A nanobody against an Rrf2 family regulator

The target was an Rrf2 family transcriptional regulator from a Chloroflexota bacterium, possibly one domain of the full protein. The site was a patch of helices and neighbouring loops, mixing small hydrophobic residues with polar and charged ones.

Target sequence: MLSRRADYGVRAMLDVALQSPTNRLVVAEIAERQSIPAHFLAKIVPRLARAGLLQTSLGASGGVTLAVPADQITLLQIIEAIDGPLTLNLCSIDPIQCHQSKDCVLLDVWCNAQTKLNETLAQTRLVDLVAHQRRVASENKS

Starting nanobody: EVQLVESGGGVVQPGGSLRLSCVASRIIYRLNIVAWYRQTPGNQRDWLATIFSDDSTNYADSVKGRFTVSRDNAKNTVYLQMNSLRPEDTALYYCRDLWRGYWGQGTLVTVSS

The two are predicted to dock like this:
């Protein structure tokens, strides 16, 4: 369900948010800090940028920053920018193609479950993950 | 293959409004996560706004407060409402479905007195 790319994408976004809103981060350093294989991150960063979650630039002052503030980014947005729409089955994403019978009781179950999953992921903001990570780091210093 | 079709561009005076529409070339293809971009001659396409599957939206600073992206699921259409237009908003406007990455040819918006 959640792909390895989506997991790495969440870790990359968390890393960018943790390091400072004003600093551009080198992609290779994000990969090192988060233990993300470079080939995955090379595919992930463009997907996040085209969705308006990261801003990229080239050159000596190049790198990545958040495209919008961390309190406007949700876990659902990150996952869907990388993997496309989450789905428990095809019919919950494309009901036109799966509109084979209005008596299909399982479709309602899958749509309801999909809605609850999406709501849970949409309630988790990147800023909340940053705050949680910093609390964990502070507790481990003791 | 699927392409996106933008419409609603035209000529408008500064301070005016336009609403752009984005549809898929195949009626069966459902739009999901859609982003809007614009491009001036000689420049790369600039991201403007994204609407996600839960209808949450994000905007580039240059258009926040003036542009609004919205969706009509019954019509399988995404809109970009552009208000308080300025001459610097003159550009070719594109939508893109981020699931499959399809583009269209764009719709031209010209803001001039």
């Amino acid at each position: 369900m959640l792909s390895r790319r989506a997991d790495y994408g969440v870790r990359a976004m968390l890393d960018v948010a943790l390091q400072s809103p004003t600093n551009r981060l080198v992609v290779a350093e994000i990969a090192e800090r988060q233990s993300i294989p470079a080939h995955f991150l090379a595919k992930i960063v463009p997907r996040l940028a085209r969705a308006g979650l990261l801003q990229t630039s080239l050159g000596a002052s190049g790198g990545v920053t958040l495209a919008v503030p961390a309190d406007q980014i949700t876990l659902l947005q990150i996952i869907e920018a990388i993997d496309g729409p989450l789905t428990l089955n095809l019919c919950s994403i494309d009901p036109i193609q799966c509109h084979q019978s209005k008596d299909c009781v399982l479709l309602d179950v899958w749509c309801n479950a999909q809605t609850k999953l999406n709501e849970t992921l949409a309630q988790t903001r990147l800023v909340d993950l940053v705050a949680h990570q910093r609390r964990v780091a502070s507790e481990n210093k003791s | 293959e699927v392409q996106l079709v933008e419409s609603g561009g035209g000529v408008v005076q500064p301070g005016g409004s336009l609403r752009l529409s984005c549809v898929a070339s195949r009626i069966i293809y459902r739009l999901n996560i859609v982003a809007w971009y614009r491009q001036t001659p000689g420049n790369q396409r600039d991201w403007l706004a994204t609407i996600f599957s839960d209808d949450s939206t994000n905007y580039a600073d240059s258009v926040k407060g003036r542009f609004t992206v919205s969706r009509d699921n019954a019509k399988n259409t995404v809109y970009l409402q552009m208000n308080s237009l300025r001459p610097e908003d003159t550009a070719l406007y594109y939508c893109r479905d981020l699931w499959r990455g399809y583009w269209g040819q764009g719709t031209l918006v010209t803001v001039s007195s």

The structures and binding effects described here were all computed, and only experiments could confirm them. Numbering runs sequentially along each chain rather than following an antibody scheme. Every substitution was in the nanobody, and each mutant was built on and compared with the best design so far, called the reference.

We began in CDR1 with I33F, replacing an isoleucine that rested against the target's Glu80. The mutant scored above the starting design and became the reference. The ring kept that contact and reached the target's Ala51 and Ala81, while binder Ser53 gained a backbone hydrogen bond to Glu80. Covering those small alanines may have helped.

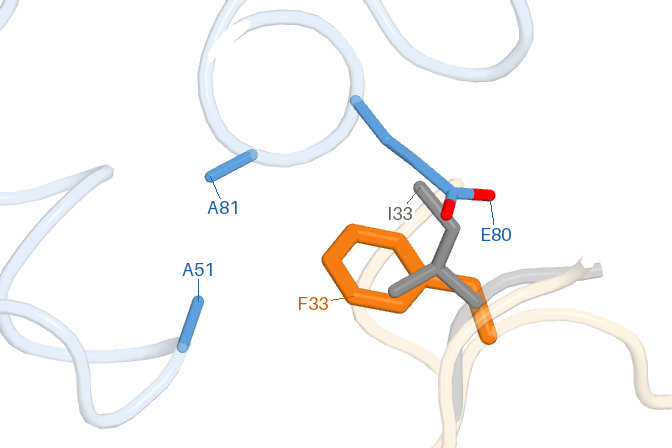
I33F beside target Ala51, Glu80 and Ala81, with the old side chain gray, the new one orange and target residues blue. These views use one predicted model apiece and draw its polar contacts as dashes; some don't hold up in repeat predictions, and the text doesn't count them.

In CDR2, F52M replaced a ring lying against the target's Gln77. It scored far below the reference, and no reliable binding pose emerged. Methionine is hydrophobic but flexible, and perhaps could not supply the same flat, firm surface.

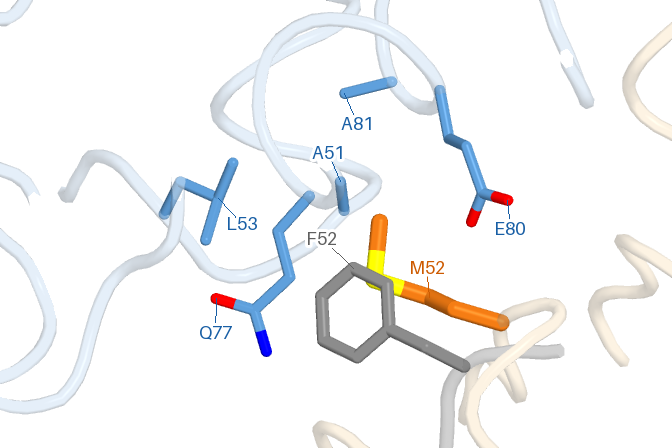
F52M with target Ala51, Leu53, Gln77, Glu80 and Ala81.

F52L put leucine in place of that same ring beside target Gln77. This mutant also fell far below the reference, its placement uncertain. Hydrophobicity alone was apparently not enough here.

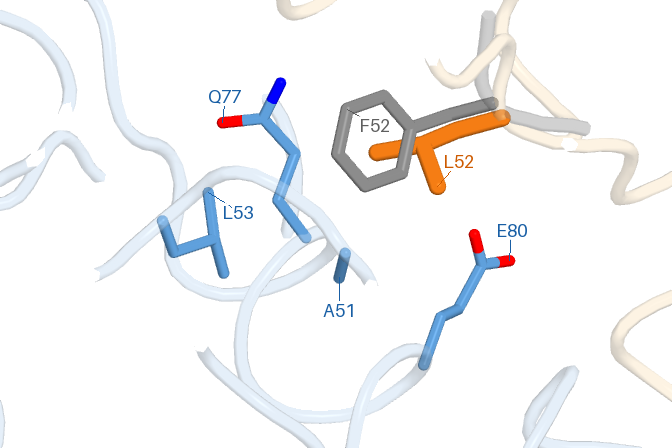
F52L with target Ala51, Leu53, Gln77 and Glu80.

N58G removed a CDR2 side chain that touched the target's Val68 and hydrogen-bonded to its Gln77. The score was about level with the reference, which we kept. Glycine made no lasting contact, though binder Phe52 picked up target Leu53. The asparagine's hydrogen bond seemed dispensable, perhaps because water could serve as well.

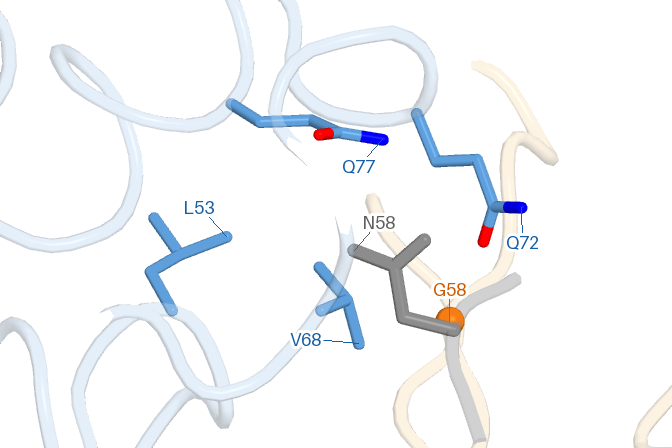
N58G with target Leu53, Val68, Gln72 and Gln77.

With F33L, leucine replaced the ring covering the target's Ala51, Glu80 and Ala81. It scored about the same, so phenylalanine stayed. Leucine touched only Glu80, and binder Asn32 met target Pro85. The alanine contacts therefore could not fully explain phenylalanine's earlier advantage over isoleucine.

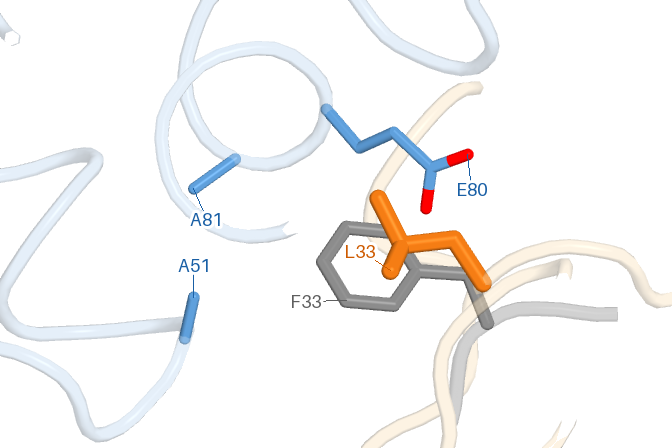
F33L with target Ala51, Glu80 and Ala81.

Thr50 in CDR2 hydrogen-bonded to the backbone of the target's Ala51, and T50I exchanged it for isoleucine. The mutant scored far below the reference. Isoleucine touched Ala51 but had no hydroxyl to offer, and the hydrogen bonds from binder Tyr37 and Asn58 also disappeared. Burying a backbone group without its partner was probably costly.

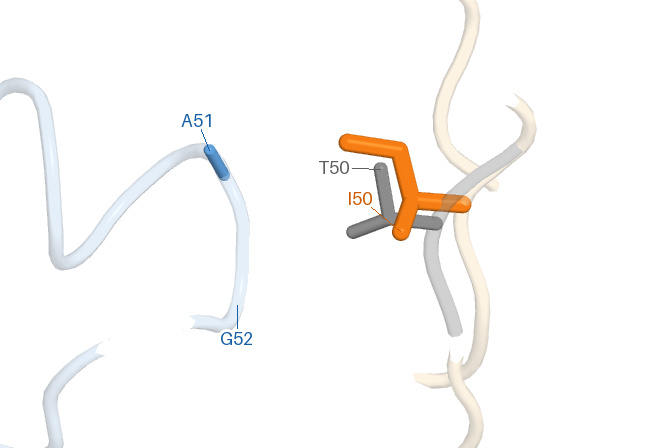
T50I with target Ala51 and Gly52.

The next mutant combined S56H and R96W. Ser56 in CDR2 had hydrogen-bonded to the target's Gln77, while Arg96 in CDR3 sat near the target's similarly charged Arg50. Together they scored far below the reference. Histidine bonded to the backbone of target Gln72 and tryptophan lay against Arg50, but binder Ser53, Asn58 and Lys64 each lost a hydrogen bond. The bulkier residues may have disturbed that network, though neither could be blamed individually.

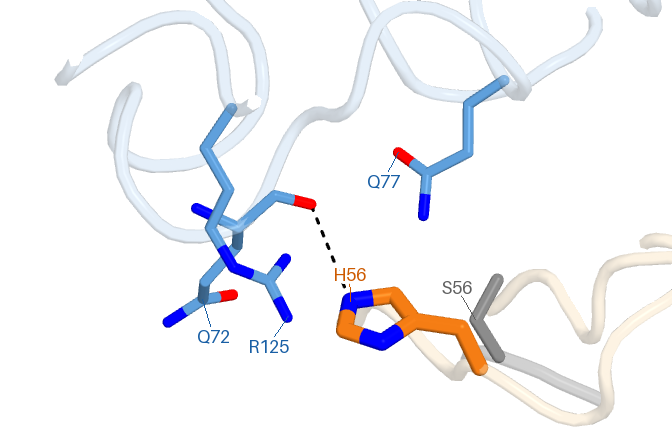
S56H with target Gln72, Gln77 and Arg125.

W99P replaced a CDR3 tryptophan that leaned on the target's Pro85. The score dropped far below the reference, and the complex could not be modelled with confidence. Proline both removes a broad ring and restricts the backbone, and either could have unsettled the loop.

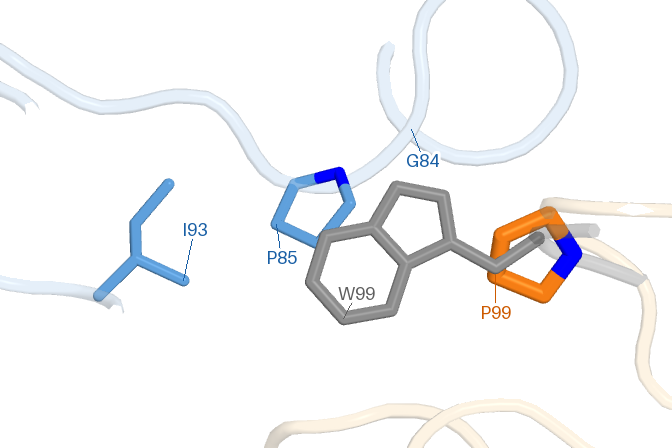
W99P laid onto the reference's pose, with target Gly84, Pro85 and Ile93.

S56L changed only the serine bonded to the target's Gln77. It scored far below the reference, with no dependable pose. Leucine is larger and its side chain cannot hydrogen-bond, suggesting that this spot suited something small and polar.

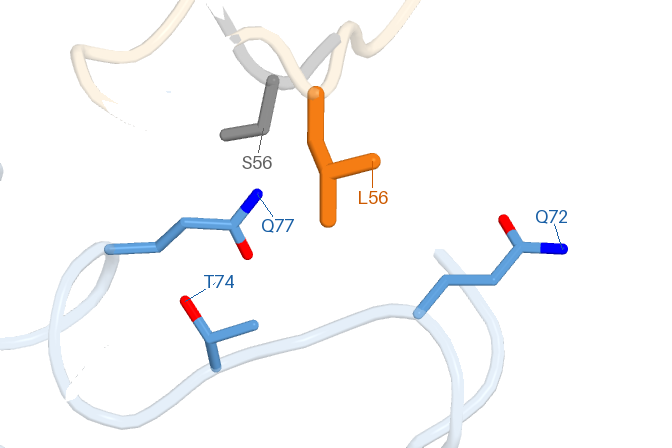
S56L with target Gln72, Thr74 and Gln77.

N58I returned to the asparagine touching the target's Val68 and bonded to its Gln77. This mutant scored above the reference and took its place. Isoleucine gave up the hydrogen bond and nestled against target Gly52 and Val68. Since glycine had cost little, the gain probably came from added hydrophobic packing.

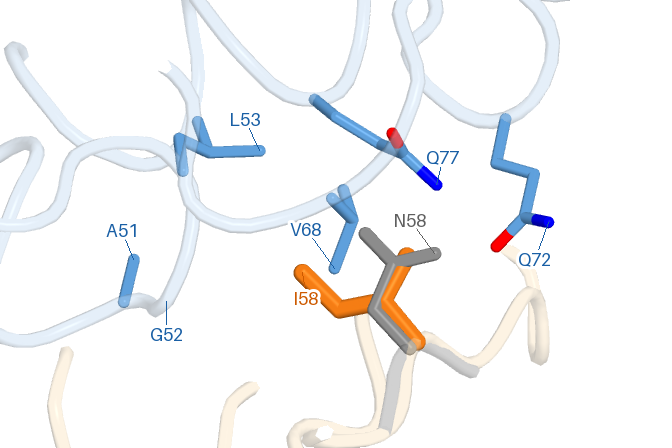
N58I with target Ala51, Gly52, Leu53, Val68, Gln72 and Gln77.

Binder Phe52 now touched both Gln77 and Glu80 of the target, and F52R swapped it for arginine. The result scored far below the reference and gave no trustworthy pose. Arginine might in principle pair with Glu80, but like methionine and leucine it lacked the aromatic ring this position seemed to need.

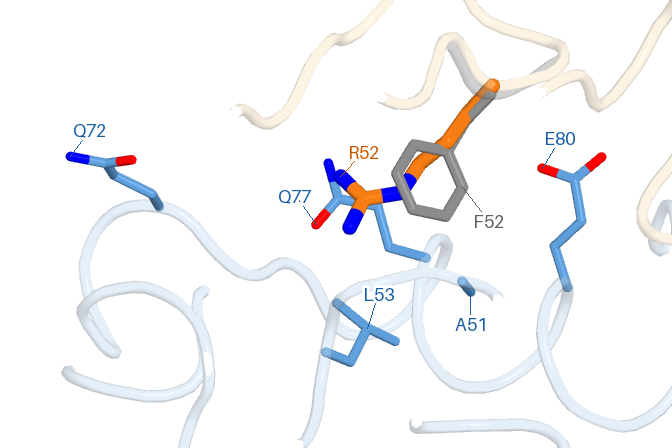
F52R laid onto the reference's pose, with target Ala51, Leu53, Gln72, Gln77 and Glu80.

F33V and I58N came together, replacing the ring over target Ala51, Glu80 and Ala81 and the isoleucine on target Gly52 and Val68. The pair scored far below the reference. Valine reached only Glu80, asparagine resumed its old contacts, and binder Lys64 and Leu98 lost hydrogen bonds. Undoing N58I probably explained part of the drop, but valine's share was not isolated.

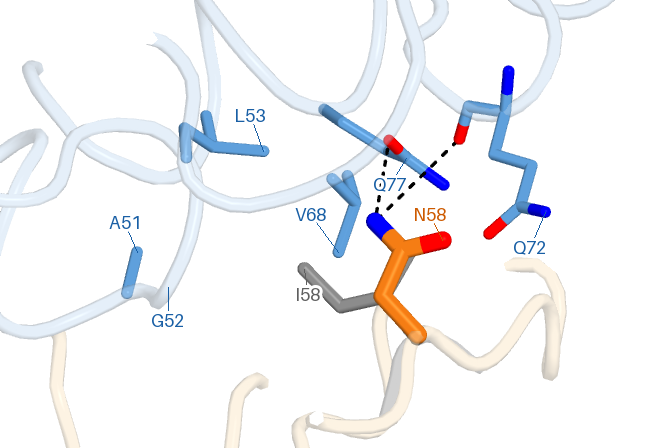
I58N with target Ala51, Gly52, Leu53, Val68, Gln72 and Gln77.

In CDR3, Leu98 touched the target's Arg50 and Ala51, and its backbone hydrogen-bonded to Arg50. L98Y scored below the reference. Tyrosine instead bonded to target Arg47 and the Ile82 backbone and lay along Ile82, Asp83 and Gly84, while binder Phe33 lost target Ala81. The new contacts apparently did not make up for the old ones.

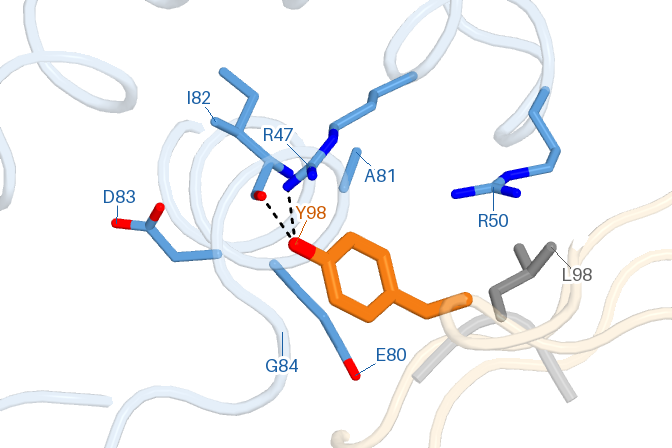
L98Y with target Arg47, Arg50 and Glu80 through Gly84.

L98W put tryptophan in place of the same leucine beside target Arg50 and Ala51. It too came in below the reference. The ring bonded to the backbone of target Glu80 and Ala81 and stretched along Ala81 through Gly84, and binder Phe33 again lost Ala81. Both aromatics may have crowded their neighbours.

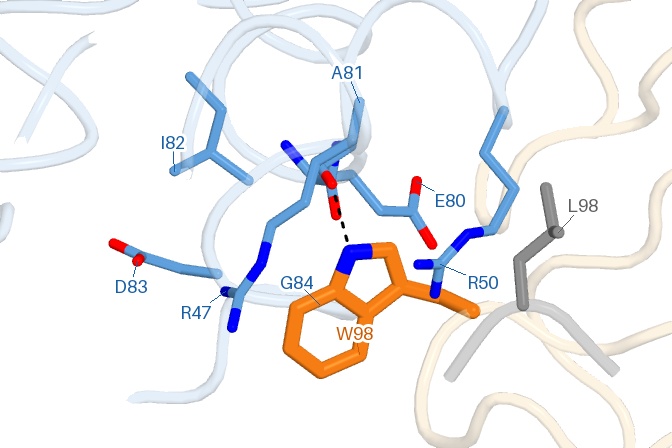
L98W with target Arg47, Arg50 and Glu80 through Gly84.

We then saw F33Y paired with S56H, altering the ring on target Ala51, Glu80 and Ala81 and the serine bonded to target Gln77. The mutant scored far below the reference. Tyrosine lost Ala51, and histidine only grazed Gln77. Every mutant lacking Ser56 had fared badly, which cast suspicion on histidine without clearing tyrosine.

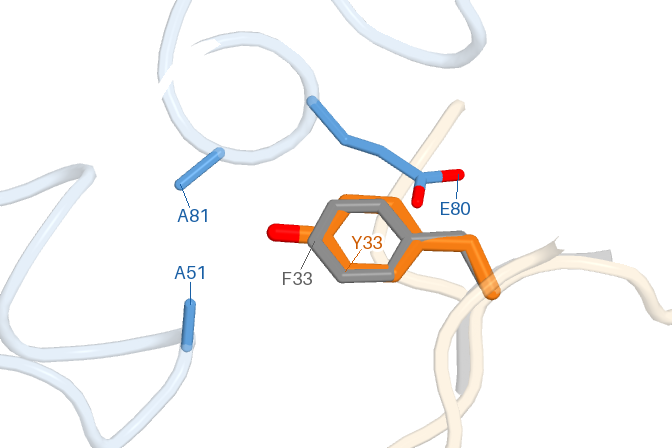
F33Y with target Ala51, Glu80 and Ala81.

V34H changed a CDR1 valine that had no regular contact with the target. Its score was essentially unchanged from the reference, and valine was retained. Histidine did not engage the target either, consistent with a position outside the interface.

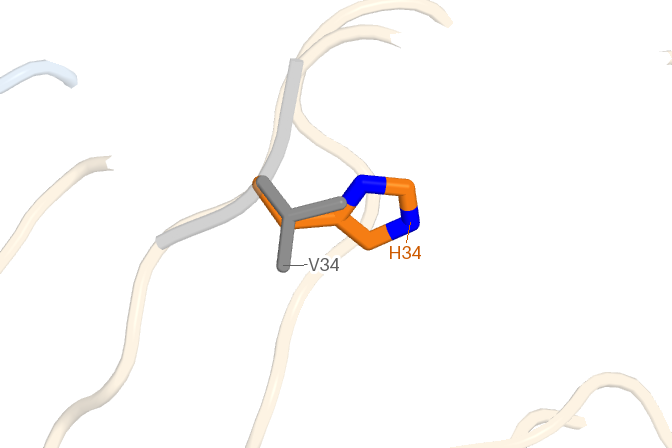
V34H, with no target residue close enough to be drawn.

L98A and R100E were made together in CDR3, replacing the leucine on target Arg50 and Ala51 and an arginine with no stable target contact. This mutant scored above the reference and replaced it. Alanine only brushed target Arg47 and Arg50, and glutamate scarcely reached Arg50. Binder Thr50 and Phe52 gained packing on target Ala51, and Phe52 also on Leu53, although binder Tyr37 lost its hydrogen bond. Less bulk may have let the surfaces settle together, and a negative charge may have suited the target's arginines, but the two effects were not separated.

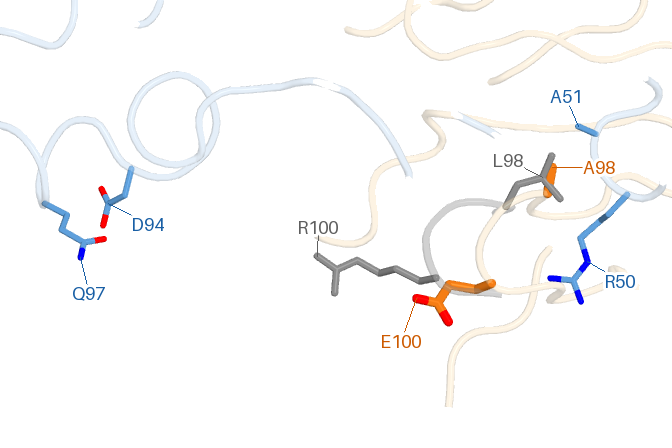
L98A and R100E with target Arg50, Ala51, Asp94 and Gln97.

S53F and I58Y changed two CDR2 residues: a serine bonded to target Glu80 through both backbone and side chain, and the isoleucine on target Gly52 and Val68. The score fell far below the reference, and no convincing pose was found. Losing the serine hydroxyl or accommodating either ring could have been responsible.

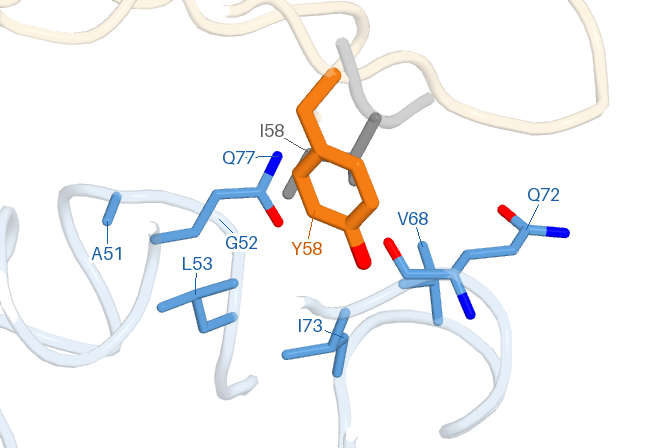
I58Y with target Ala51, Gly52, Leu53, Val68, Gln72, Ile73 and Gln77.

The best design overall carried I33F, N58I, L98A and R100E. It scored far above the start, with a confidently predicted interface.

Final nanobody: EVQLVESGGGVVQPGGSLRLSCVASRIIYRLNFVAWYRQTPGNQRDWLATIFSDDSTIYADSVKGRFTVSRDNAKNTVYLQMNSLRPEDTALYYCRDAWEGYWGQGTLVTVSS

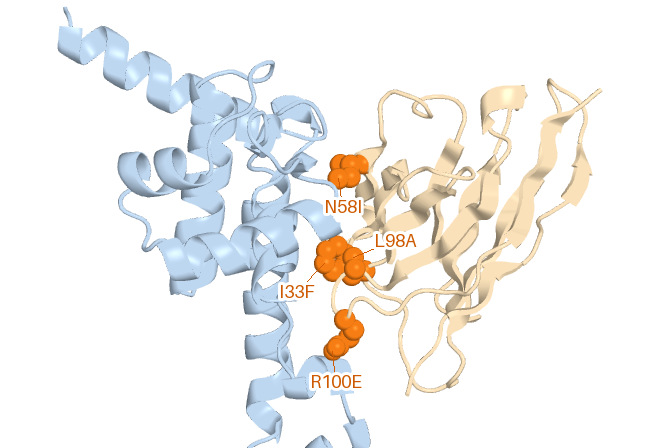
The final complex, with the target pale blue, the binder pale orange and side chains that differ from the start as orange spheres.

What did this target want from a binder? The predictions favored a hydrophobic core centred on CDR2. Binder Phe52 lay across target Ala51, Leu53, Gln77 and Glu80, and none of the replacements tried could stand in for its ring. Ile58 and framework Trp47 covered target Gly52 and Val68, and phenylalanine at binder position 33 sat against Glu80, where leucine did about as well.

Around that core, the predictions favored small hydroxyl side chains: binder Thr50 for the target's Ala51 backbone, Ser56 for its Gln77 and, on less direct evidence, Ser53 for its Glu80. In CDR3 they favored keeping Trp99, which ended up against target Arg47 and Ile82 through Gly84 with backbone hydrogen bonds to Arg47 and Arg50, flanked by a small Ala98 and an acidic Glu100 as a pair. The changes to avoid, for predicted binding, were losing the ring at binder position 52, putting larger hydrophobic residues at 50 or 56, aromatics at 98, and proline at 99.